Designing a minibinder against a YcgL domain-containing protein

The target is a YcgL domain-containing protein from Gammaproteobacteria.

Target sequence: MKCTVFKSTRRDYTYLYLRDDLELEDIPEELRQLLGDTAEIMTLELSADRPLAQENVESVIANLETEGYHLQLPPKDDPSGWLDLPSAKETK

Starting binder sequence: SAKKALVREFDSYVSSRKQKLAPKLNARQRSILSQIARQLMSYVESRIKVVKSEEALEKLKARAFRSAQSYFDDFERIALDLNAQ

All structures and binding outcomes here are model predictions, so experiments might tell a different story.

1. Q: Does S31P, in the binder's second helix, bind more tightly or more loosely than the starting design? A: More tightly, the model predicts. Ser31 only brushes target Glu67, whereas proline rests against it, and binder Ile32 gains contact with target Tyr69. Proline is often tolerated near the start of a helix, and its rigid ring may seat this end better. This mutant becomes the current lead.

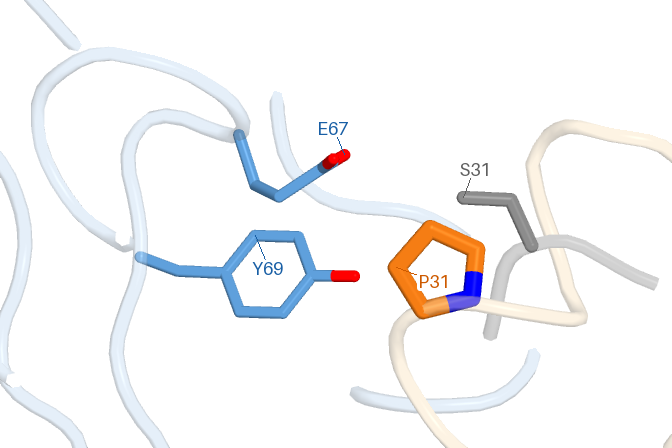
S31P beside target Glu67 and Tyr69, with the old side chain gray, the new one orange and target residues blue. Each close-up shows one of several predicted models, with close polar atoms joined by dashes; some don't hold up in repeat predictions, and the text doesn't count them.

2. Q: Does binding get better or worse with S42T, midway along helix 2? A: Most likely neither, by the prediction. Ser42 has no lasting contact with the target, and threonine's extra methyl group only grazes target Gln54. The lead keeps serine.

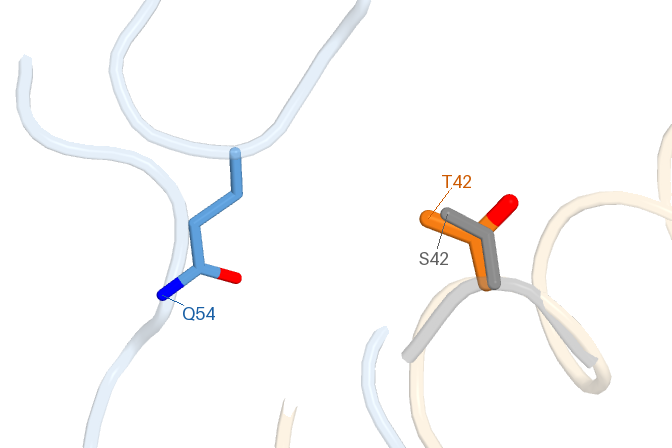
S42T with target Gln54.

3. Q: What is the outcome of R47N, later in helix 2? A: Predicted binding is essentially unchanged. Arg47 skims target Trp82, and the shorter, neutral asparagine skims target Asp78 instead. Neither seems to contribute much here, and the lead stays as it is.

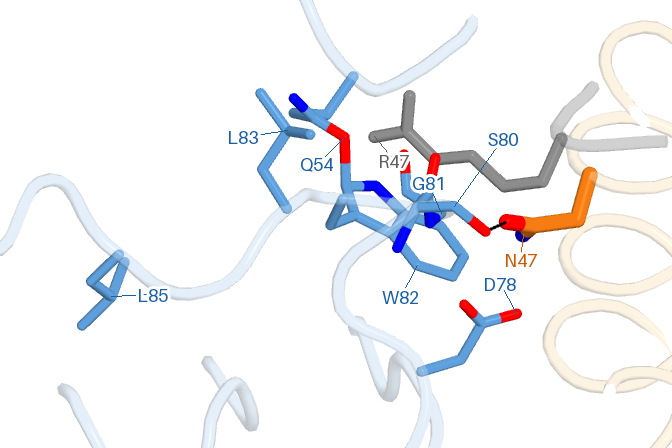
R47N with nearby target residues, including Asp78 and Trp82.

4. Q: Is the helix 3 mutant S67D, Y71I and I78V predicted to be the better binder? A: No, it is predicted to be worse. Asp67 loses serine's contact with target Pro75 and its hydrogen bond to the target's Lys76 backbone. Ile71 still packs against target Arg11 and Leu73, but cannot make tyrosine's hydrogen bonds to target Thr14 and the Pro74 backbone. The shorter Val78 no longer reaches target Leu34. Any of these losses could matter, and all three mutations are dropped.

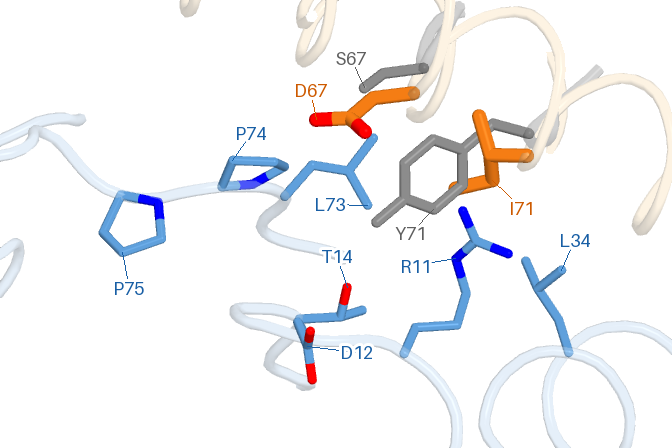
Y71I and S67D among target residues including Arg11, Thr14, Leu73 and Pro75.

5. Q: If we make Q39E in helix 2, do we lose affinity? A: No, predicted affinity holds. Glutamate keeps glutamine's packing along target Leu71, Gln72 and Leu73, and its hydrogen bond to the Leu73 backbone. A hydrogen bond with target Glu55 gives way to two negative charges close together, at surprisingly little apparent cost. The lead keeps glutamine.

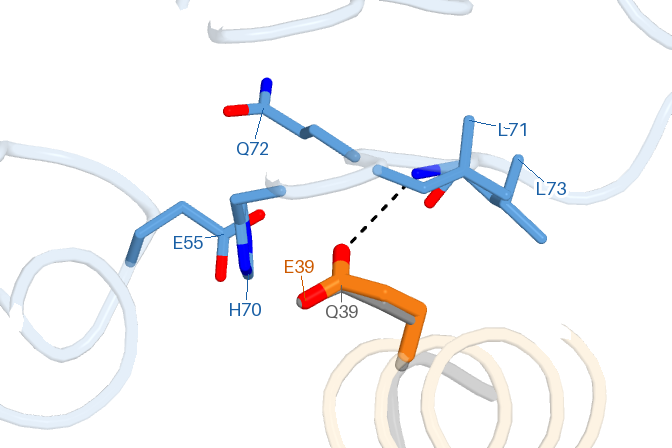
Q39E with target Glu55 and His70 through Leu73.

6. Q: Does Y43N, in helix 2, bind more tightly or more loosely than the current lead? A: Neither; it is expected to bind about as well. Tyr43 lies against target Pro75 and Trp82, while asparagine hydrogen-bonds to the target's Pro74 backbone. The new polar contact may offset the lost ring packing. Tyrosine stays.

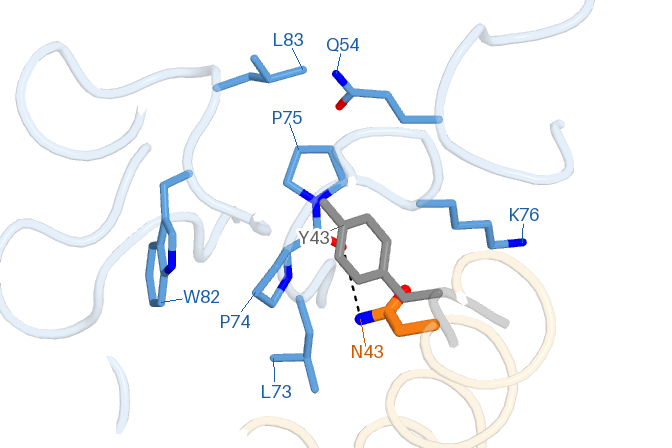
Y43N with target residues including Pro74, Pro75 and Trp82.

7. Q: Does binding get better or worse with Q39A, in helix 2? A: Better, most likely, according to the model. Alanine gives up glutamine's hydrogen bonds to target Glu55 and the Leu73 backbone, keeping only contact with target Leu71. The binder shifts, however: its Ile36 moves from target Leu73 to Leu34, its Leu40 meets Leu73, and its Arg28 forms a salt bridge with target Glu30. A small side chain probably lets the helix settle into a better fit. Q39A joins the lead.

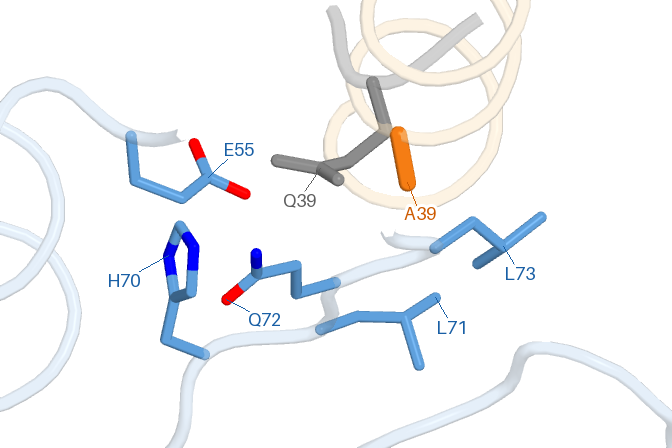
Q39A with target Glu55 and His70 through Leu73.

8. Q: What is the outcome of S46G, further along helix 2? A: Improved binding is predicted. Ser46 rests against target Pro75, which glycine scarcely reaches, and binder Leu40 and Tyr43 also lose some packing. Glycine usually destabilizes helices too, so the gain has no clear explanation in these contacts. S46G is carried forward.

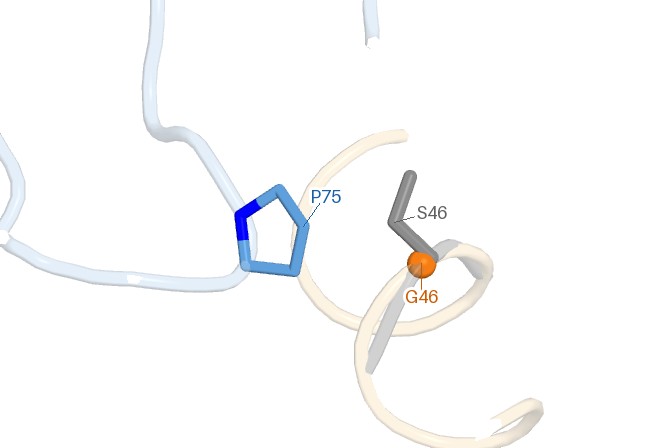
S46G with target Pro75.

9. Q: Is S42T, made on the current lead, predicted to be the better binder? A: No, it is predicted to be worse. Both serine and threonine only graze the target around Glu55, but binder Arg38 loses its salt bridge to that residue and its hydrogen bond to the target's Leu71 backbone. The branched threonine may disturb Arg38 in the shifted pose, which could explain why the same mutation was harmless earlier. Serine stays.

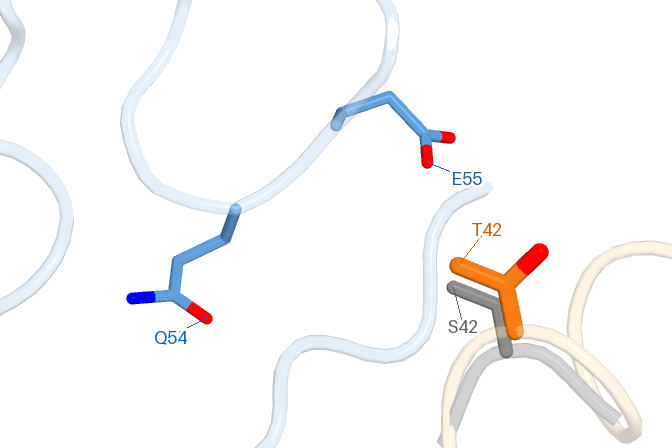
S42T with target Gln54 and Glu55.

10. Q: If we make V50R, late in helix 2, do we lose affinity? A: No, computed affinity is about the same. Val50 makes no lasting target contact. Arginine reaches target Pro75 and Lys76, but brings its positive charge near the lysine's, so packing and repulsion may cancel. The lead keeps valine.

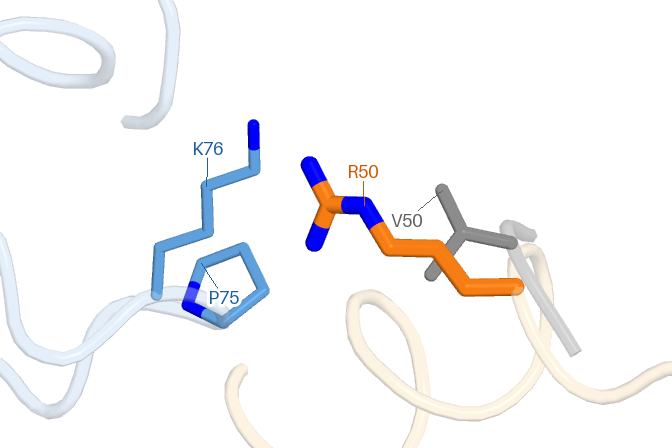
V50R with target Pro75 and Lys76.

11. Q: Does S70R, in helix 3, tighten or loosen binding? A: Neither, the model suggests. Ser70 hydrogen-bonds to target Arg11, while the new arginine, an unlikely partner for another positive side chain, hardly meets it. That hydrogen bond seems dispensable, although binder Tyr43 regaining contact with target Pro75 may compensate. The lead is unchanged.

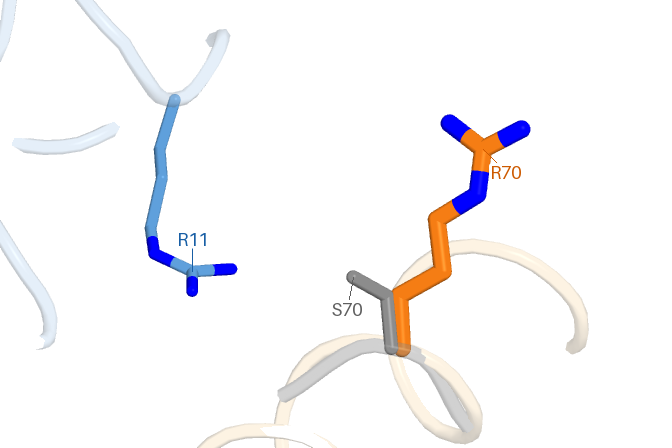
S70R with target Arg11.

12. Q: Does binding get better or worse with A39S and S42R in helix 2, plus D74Q in helix 3? A: Far worse, by the prediction. Ser39 hydrogen-bonds to the target's Leu73 backbone but loses alanine's contact with target Leu71, and Arg42 finds no firm partner. Gln74 reduces aspartate's salt bridge with target Arg11 to a hydrogen bond. Binder Arg38 also lets go of target Glu55 and Leu71. The lost charge pairs are plausible causes, but no single mutation can be blamed, and none is kept.

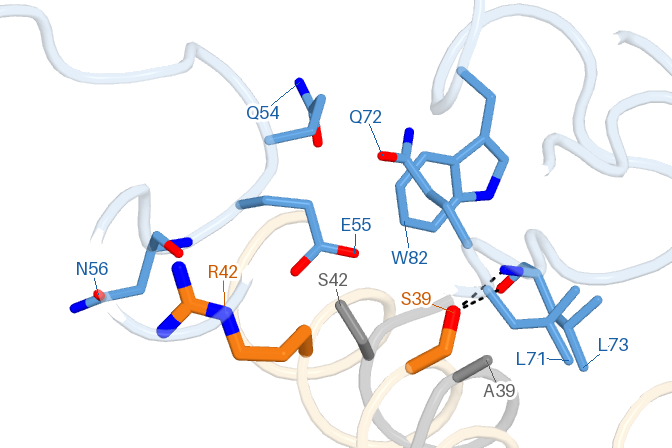
A39S and S42R with target residues including Gln54, Glu55, Leu71 and Leu73.

13. Q: What is the outcome of A39E, in helix 2? A: Impaired binding is predicted. Glutamate packs along target Leu71 through Leu73 and hydrogen-bonds to the Leu73 backbone, but sits close to the negative target Glu55. The binder shifts, separating its Arg38 from Glu55 and its Ile36 from target Leu34. Since glutamate matched glutamine earlier and alanine beats both, size probably matters more than charge here. Alanine stays.

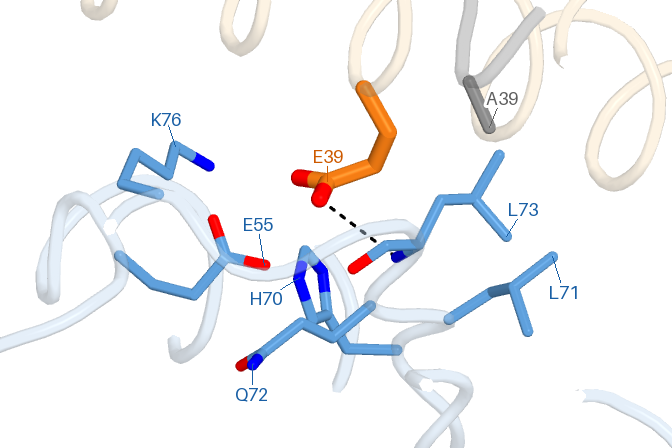
A39E with target residues including Glu55, Leu71 and Leu73.

14. Q: Is Y43F, in helix 2, predicted to be the better binder? A: No, it is predicted to be comparable. Phenylalanine lies against target Tyr13 and Leu73 just as tyrosine does, suggesting that the hydroxyl adds little. The lead keeps tyrosine.

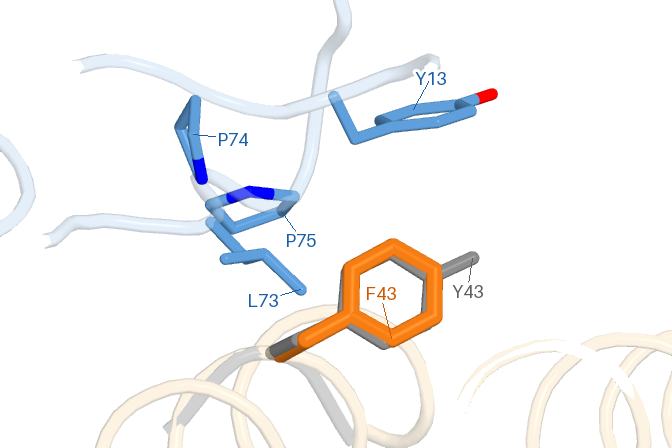
Y43F with target Tyr13 and Leu73 through Pro75.

15. Q: If we combine R47N in helix 2 with S67M and Y71H in helix 3, do we lose affinity? A: No, we are predicted to gain it. Asn47 keeps arginine's contact with target Pro75 and adds a hydrogen bond to its backbone. Ser67 has no stable partner by now, whereas methionine's flexible, nonpolar chain nestles against target Tyr13 and Leu73. His71 gives up tyrosine's packing with target Arg11 and Leu34, but preserves the hydrogen bond to target Thr14. R47N alone was neutral on an earlier lead, which hints at the helix 3 pair without settling the credit. All three are carried forward.

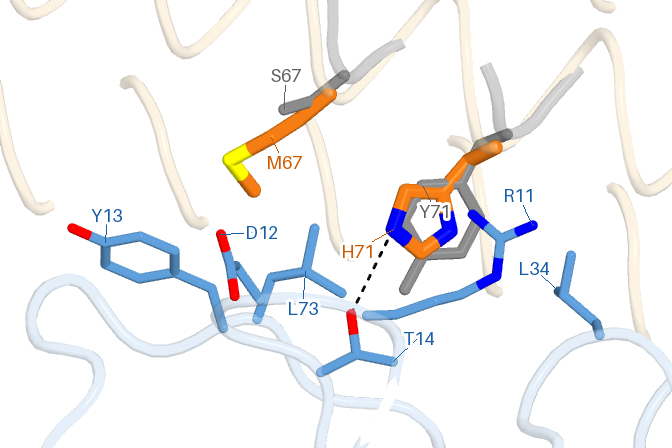
Y71H and S67M among target residues including Tyr13, Thr14 and Leu73.

16. Q: Do R38I and Y43R in helix 2, with H71L in helix 3, tighten or loosen binding? A: They loosen it greatly, the model predicts. Ile38 loses arginine's salt bridge to target Glu55 and its hydrogen bonds to target His70 and the Leu71 backbone. Arg43 hydrogen-bonds to the target backbone at Leu73 and Pro74, but leaves target Tyr13. The binder's new Leu71 touches target Arg11 and Leu34, yet cannot hydrogen-bond to target Thr14. The whole pose shifts, perhaps because polar anchors are gone, though these effects cannot be separated. The lead stands.

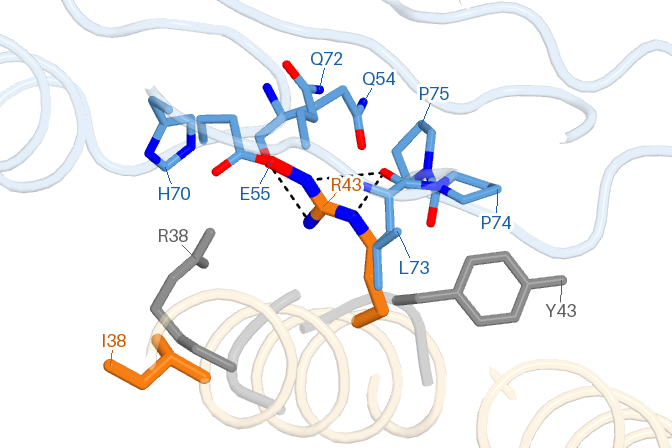
Y43R and R38I with target residues including Glu55, His70, Leu73 and Pro74.

The best design overall is mutant 15, carrying S31P, Q39A, S46G, R47N, S67M and Y71H. It is predicted to bind far better than the start, with a confidently modelled interface.

Final binder sequence: SAKKALVREFDSYVSSRKQKLAPKLNARQRPILSQIARALMSYVEGNIKVVKSEEALEKLKARAFRMAQSHFDDFERIALDLNAQ

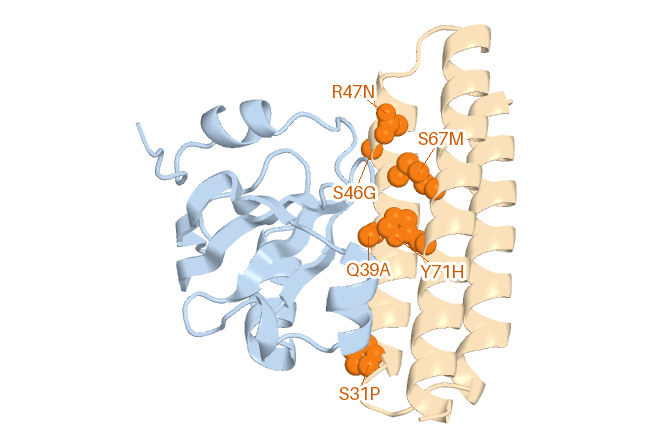
The final complex, with the target pale blue, the binder pale orange and side chains that differ from the start as orange spheres.

So what does this target want? The predictions favor nonpolar cover for target Tyr13 and Leu73, supplied by binder Met67, Leu40 and Tyr43, although position 43 also accepts phenylalanine and, on an earlier lead, asparagine. Binder Ile32, Ile36, Phe75, Ile78 and Leu82 pack around target Pro28 through Leu34. In helix 2, the favored residues are proline at 31, alanine at 39 and glycine at 46, with Asn47 meeting the target's Pro75 backbone.

Around that packing, the best models pair binder Arg38 with target Glu55, Arg28 with target Glu30 and Asp74 with target Arg11, and place a hydrogen-bonding ring at binder position 71 against target Thr14. They argue against long side chains at 39 and, in the later pose, threonine at 42. Caution also applies to aliphatic residues at 71 and to removing the charges at 38 or 74, though that evidence comes only from combined mutations. Arginine at 50 or 70, near positive target residues, brings no predicted gain.